Student: The target is a DUF7480 domain-containing protein from Enterobacteriaceae: MFKAPKLWLLSVFLLSGCPGAGDRLTPSETTTVTLVSQNVCFSVPDAQDYWPSIIIIAPRNTPPKERWYREKPALNVKDGQLCLPPSFYTFKTQTPYIVEYVLLPGAKNSSEASRHIVAGFELTNGNIRALALNDSEISR

The starting binder is a nanobody, numbered sequentially: QLQLVESGGGLVQAGGSMRLSCAASGTFYLYKMGWHRQAPGKQRELVAKIILSTAIYDDSVKGRFTISRDNTKNTVYLQMNSLKVEDTAVYYCAAAEGIAGSAAYWGQGTQVTVSS

A model of the two together, with the target as the first chain:
């Protein structure tokens, strides 16, 4: 009877990634960015009563100390979206931005984990172009 | 090039309190700062993290530990109350350059030993 091929032994070796050194509380999420009228909107699936505790906005590769931010911004998650009107932040065209925010659970869901979201996008000719994120922008 | 140095560890009786400090070599203003711990024979685990004034805790320490920061001193603190023997570990300060990113900078650790 024939021996198992060598390829059978290689399949066991895929577990080299160790989660112990990373952020283990909640994985970071990516999201879809759209333009609704003049608002830049981020999709928030399973929004429940989550609310934004922090938002950070900067052109890609901006050093952390130079990034624009708001704590407890005057924003709400509504109809499954977090929308940024121009009065909140004015995005320049043809500039790649990284937007990060933290959602905390509301009182009805206080035992739920926080959610950490990152998105990259650029405005081009009145449209949103999604950007691929690199490893320094999101841990995998 | 952020360098992190922990201090404040040592021996404490169960039920006691201890405060750890993490001094940074420069401003960490919009860094995600965190405390991790590693007990003998276990994987390193996140204990608490802070971004600006938003603090998030592992369930095992919630209500007992408080993370805080002083931007004028470039220092992050971990106040540990109601300590348990299970809290015995090397405690590491860590920094990430964004909310979603993995920690890029680590201290060398400070030992916390909780005796019964």

All structures and binding effects here are predictions, not measurements.

The first step is L52H, in CDR2, where the leucine lies against target I54, Y69 and E71. What happens?

Tutor: It is predicted to impair binding severely, and no reliable pose emerges. Histidine is probably too polar for that largely hydrophobic patch.

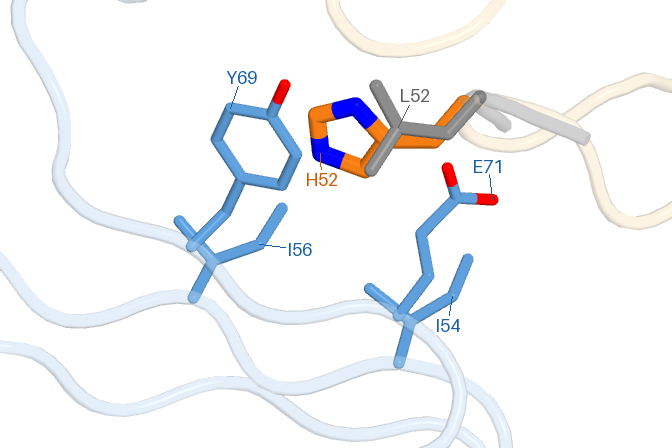
L52H overlaid on the earlier pose, with the old side chain gray, the new one orange and target I54, I56, Y69 and E71 blue. Each close-up shows one of several predicted models, with close polar atoms joined by dashes; some don't hold up in repeat predictions, and the text doesn't count them.

Student: What about L52M/I56L/A100R? Besides those L52 contacts, binder I56 touches target S114, while binder A100 rests on target V118 and I138 and makes backbone hydrogen bonds to S28, E100 and S139.

Tutor: This ranks far lower, with no dependable placement. Arginine may not fit where alanine sits so close to the target, but the swaps cannot be judged separately.

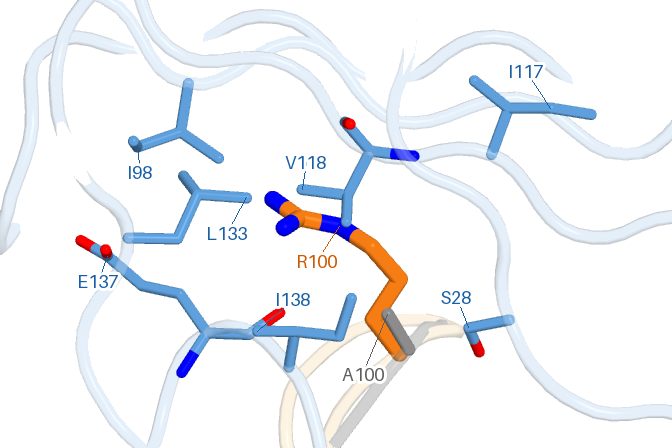
A100R overlaid on the earlier pose, with target S28, V118 and I138.

Student: Binder S53 hydrogen-bonds to target E71 through both backbone and side chain. How does S53K fare?

Tutor: It is predicted to be harmful. Lysine only grazes E71, and the binder shifts. An opposite charge apparently cannot replace serine's well-placed hydrogen bonds.

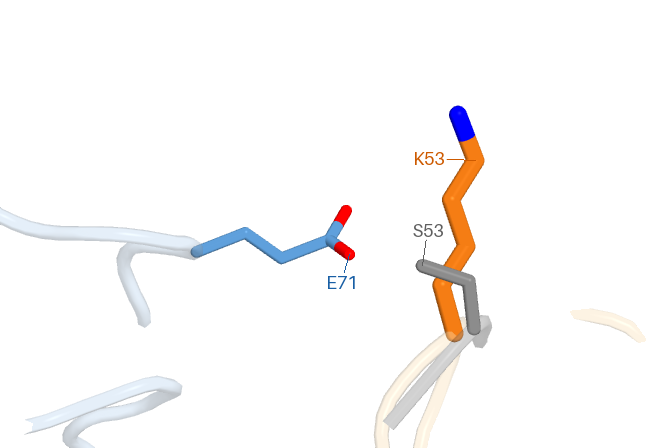
S53K beside target E71, with the old binder overlaid on the new pose.

Student: And S53I, at that same partner of target E71?

Tutor: It also ranks worse. Isoleucine touches E71 without either hydrogen bond, and binder A100 loses target I138. Both swaps suggest that this spot suits a small hydrogen-bonding residue.

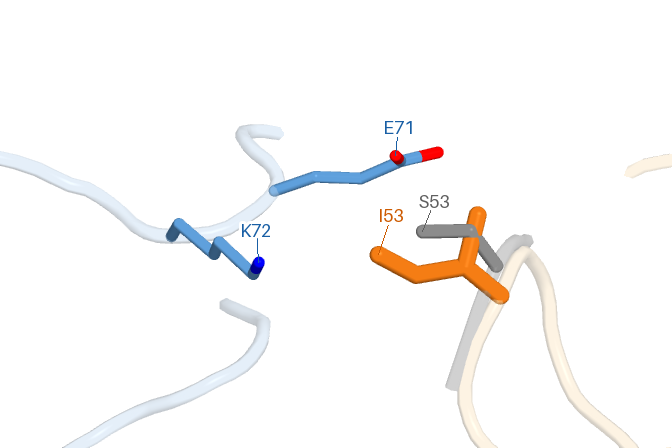
S53I with target E71 and K72.

Student: Binder T54 sits against target I54 and L104. What does T54L do?

Tutor: It is predicted to improve binding. Leucine keeps both contacts and reaches target V102, plausibly covering more of the hydrophobic strand surface. Binder S102 also gains a hydrogen bond to the backbone of target D135, though some other contacts fade. T54L enters the current lead.

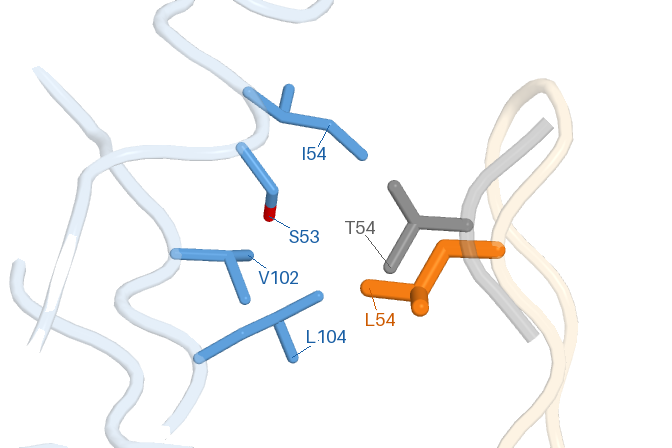
T54L with target S53, I54, V102 and L104.

Student: In CDR3, G98 only brushes target R67 and E100. What about G98S?

Tutor: This swap is predicted to be beneficial, so the current lead becomes T54L/G98S. Serine hydrogen-bonds to the backbone of target S136, which may steady the loop, although binder S102 loses its bonds to target D135.

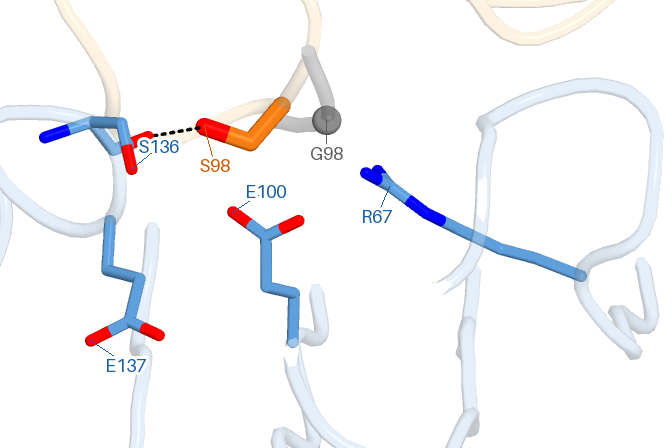
G98S with target R67, E100, S136 and E137.

Student: Binder I99 nestles among target I56, E100, V102 and H116, its backbone bonded to E100. How does I99Y compare?

Tutor: It ranks far worse. Tyrosine keeps the backbone bond and adds a hydrogen bond to H116, but no longer packs against target I56 or E100. The long, flat ring probably fits less well than branched isoleucine.

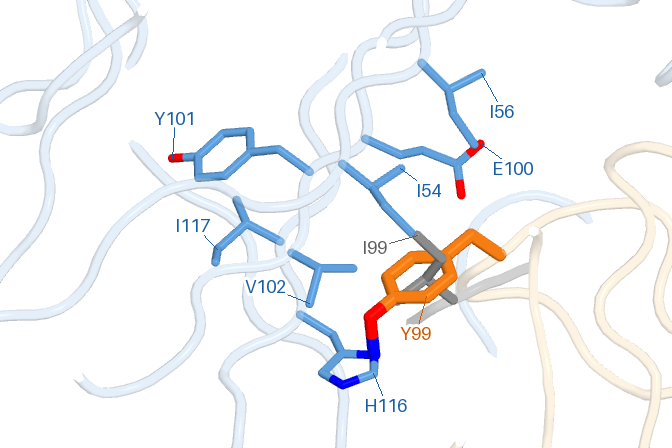
I99Y with target I56, E100, V102 and H116.

Student: In CDR1, Y31 leans on target P64. What comes of Y31F?

Tutor: It is predicted to be neutral and is not kept. The ring still meets P64, so the hydroxyl seems dispensable in this pose.

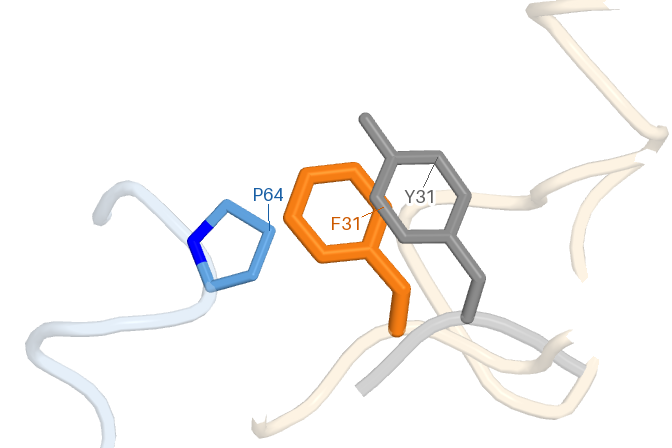
Y31F with target P64.

Student: Its neighbor L30 contacts target P64, R67 and Y69. And L30W?

Tutor: That ranks about the same, leaving the current lead unchanged. Tryptophan covers target P64, K65 and Y69, but binder Y29 loses Y69 and binder K32 loses its salt bridge to target D23. Gains and losses may cancel.

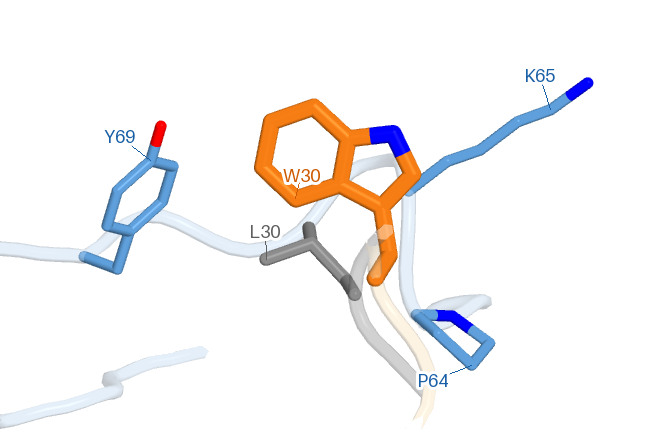
L30W with target P64, K65 and Y69, the old binder overlaid on the new pose.

Student: Next is L30I/I51M/Y57F. Binder L30 has those same contacts, I51 touches target I54, and Y57 skims target L25. How does it rank?

Tutor: Lower than the current lead. The pose shifts, and methionine meets target V102 and H116 instead, while neither I30 nor F57 holds a lasting contact. Lost packing at position 30 could contribute, but no swap is isolated.

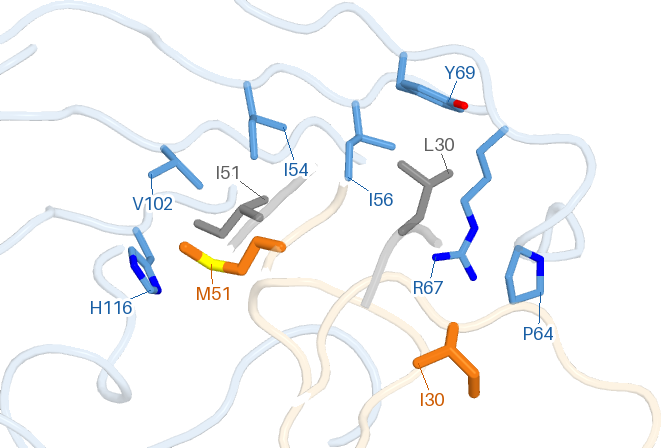
I51M and L30I with target I54, P64, Y69, V102 and H116.

Student: What about L30W/L52F/S98E? Binder L30 meets target P64, R67 and Y69, L52 meets target I54, Y69 and E71, and S98 bonds to target S136.

Tutor: The combination is predicted to be deleterious. Both new rings find contacts, and E98 forms a salt bridge with target R67, but it gives up the S136 bond and approaches the negative target E100. Since L30W alone is predicted to be harmless, that repulsion or the bulk of F52 may be responsible.

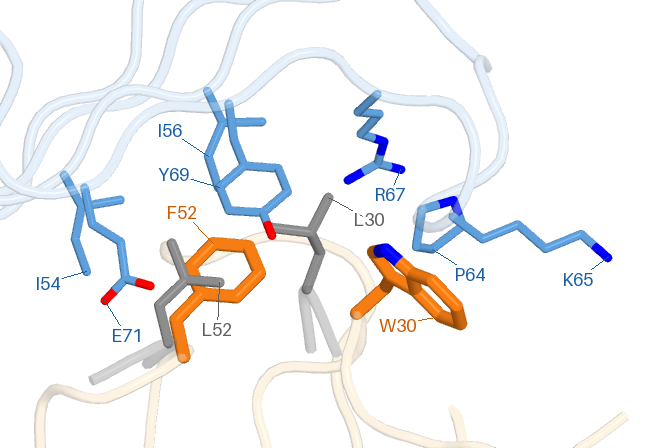
L52F and L30W with target I54, I56, P64, K65, Y69 and E71.

Student: Binder I51 rests on target I54. What happens with I51N?

Tutor: It is predicted to be very harmful, and the binder has no convincing pose. Polar asparagine likely removes hydrophobic packing that helps seat CDR2.

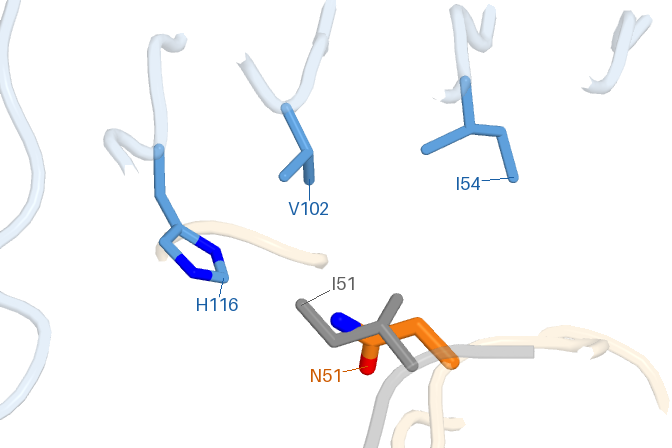
I51N with target I54, V102 and H116.

Student: And L30E/S53K/G101Y? Binder L30 lies on the target's P64 patch, S53 bonds to target E71, and G101 lightly skirts the target loop from D135 to S139.

Tutor: This step ranks far lower and yields no trustworthy pose. S53K already ranks worse alone, and a charge at the hydrophobic position 30 may add to the cost.

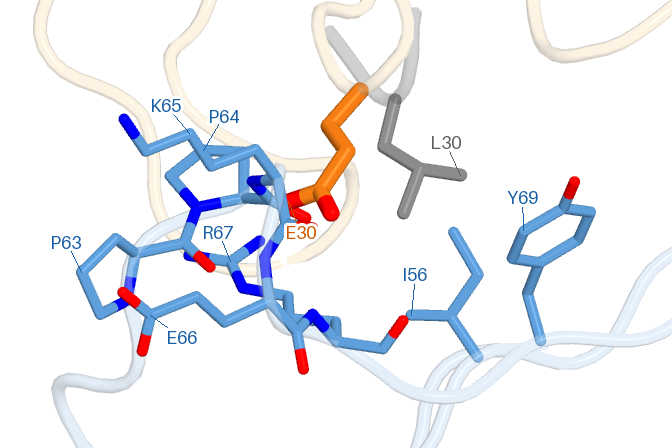
L30E overlaid on the earlier pose, with target P64, R67 and Y69.

Student: S53H/I99R/A100N changes the binder's partner for target E71, its isoleucine beside target V102 and H116, and its alanine on target V118 and I138. What follows?

Tutor: Together they are predicted to impair binding greatly. The binder docks differently, with H53 near target P64 and R67, R99 at target W51 and N76, and N100 lacking a stable partner. Replacing several anchors at once probably undoes the original fit.

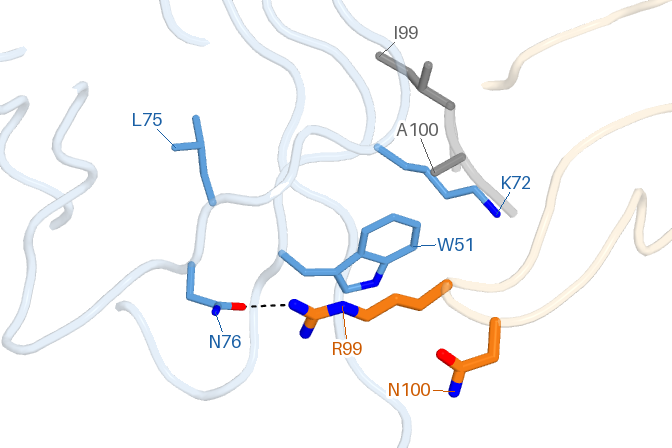
I99R and A100N with target W51 and N76, the old binder overlaid on the new pose.

Student: How about G101Y alone, where the binder's glycine hardly meets target D135 to S139?

Tutor: It ranks worse. Tyrosine lies against target S136, E137 and I138, but binder I99 loses target I56, V102 and H116. The added bulk seems to pull I99 from its seat.

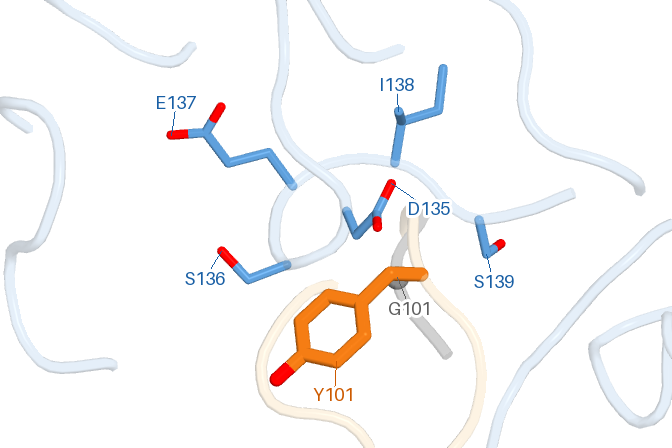
G101Y with target D135 through S139.

Student: And I99R alone, replacing the isoleucine among target I56, E100, V102 and H116?

Tutor: It is predicted to be strongly deleterious. In a different pose, arginine forms a salt bridge with target E100 but sits near the positive R67. As with tyrosine, a new polar bond apparently cannot repay the lost packing.

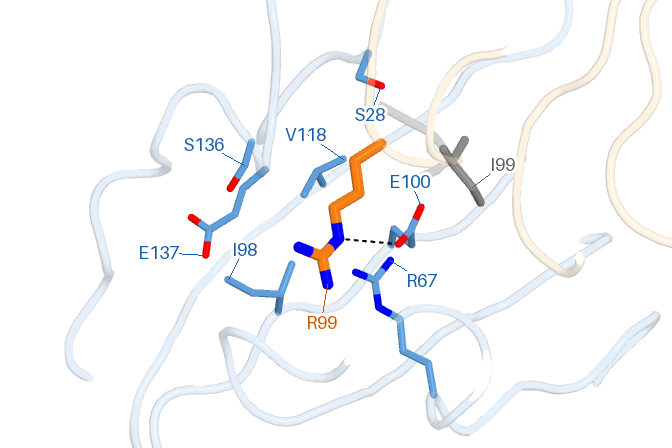
I99R with target S28, R67, E100, V118 and E137.

Student: What does I56V/S98D/G101D do? Binder I56 now only grazes target L25, S114 and H116, S98 bonds to target S136, and G101 borders that same loop.

Tutor: It ranks far worse, with no reliable pose to inspect. The aspartates may be repelled by target E100, D135 and E137, though their effect cannot be separated from that of I56V.

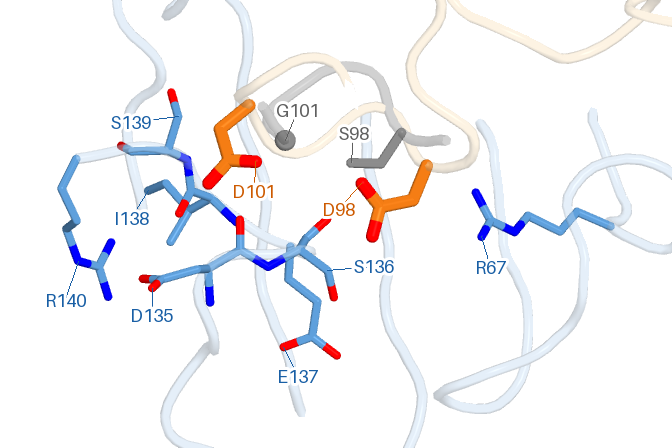
S98D and G101D overlaid on the earlier pose, with target R67 and D135 through R140.

Student: What about Y29F/L54T/A55P? Binder Y29 packs against and hydrogen-bonds to target Y69, L54 covers target I54, V102 and L104, and A55 has no regular contact.

Tutor: This ranks higher and becomes the current lead. The pose shifts, with F29 spanning target P64, K65 and Y69. Binder Y31 gains target I56, R67 and a hydrogen bond to the P64 backbone, while binder L30 loses its contacts. The restored T54 touches only target L104, and P55 has no steady partner. Rearranged CDR1 packing or a stiffer CDR2 might explain the gain, but no single swap can take the credit.

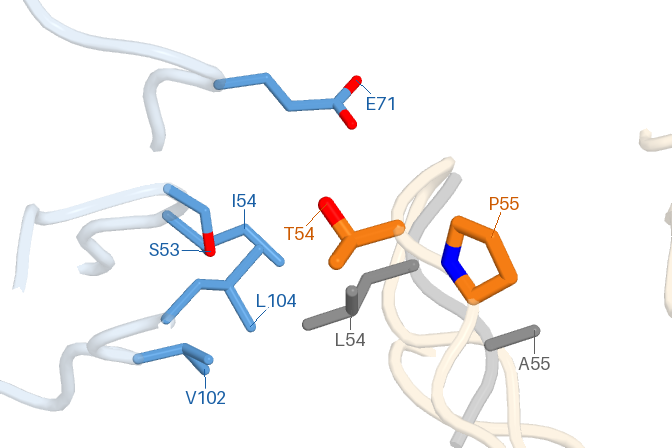
L54T and A55P with target S53, I54, E71, V102 and L104.

Student: Which design is best overall?

Tutor: That one, which ranks far better than the start and has a confidently predicted interface. With T54L reversed, it carries Y29F/A55P/G98S: QLQLVESGGGLVQAGGSMRLSCAASGTFFLYKMGWHRQAPGKQRELVAKIILSTPIYDDSVKGRFTISRDNTKNTVYLQMNSLKVEDTAVYYCAAAESIAGSAAYWGQGTQVTVSS

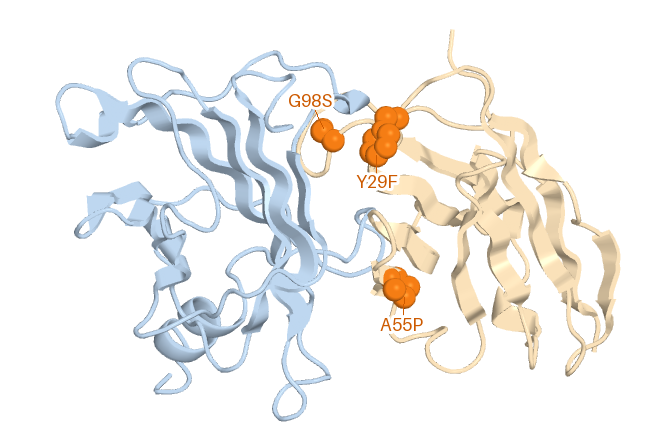
The final complex, with the target pale blue, the binder pale orange and side chains that differ from the start as orange spheres.

Student: So what does this target want from a binder?

Tutor: The predictions favor aliphatic side chains at binder I51, L52 and I99, covering the target's strand surface around I54, I56, Y69 and V102. They favor serine at binder 53 for hydrogen bonds to target E71, and small residues at 100 and 101, which likely let the CDR3 backbone approach target E100 and S139. Serine ranks above glycine at binder 98, although its bond to target S136 is not among the final contacts. In the best design, aromatic F29 and Y31 cover target P64 and Y69, while binder positions 30 and 54 allow some variation.

The predictions argue against polar replacements at binder 51, 52 and 99, larger residues at 53 and 101, and, less certainly, acidic ones at 98 and 101. A new salt bridge or hydrogen bond is not expected to help when it costs the hydrophobic fit.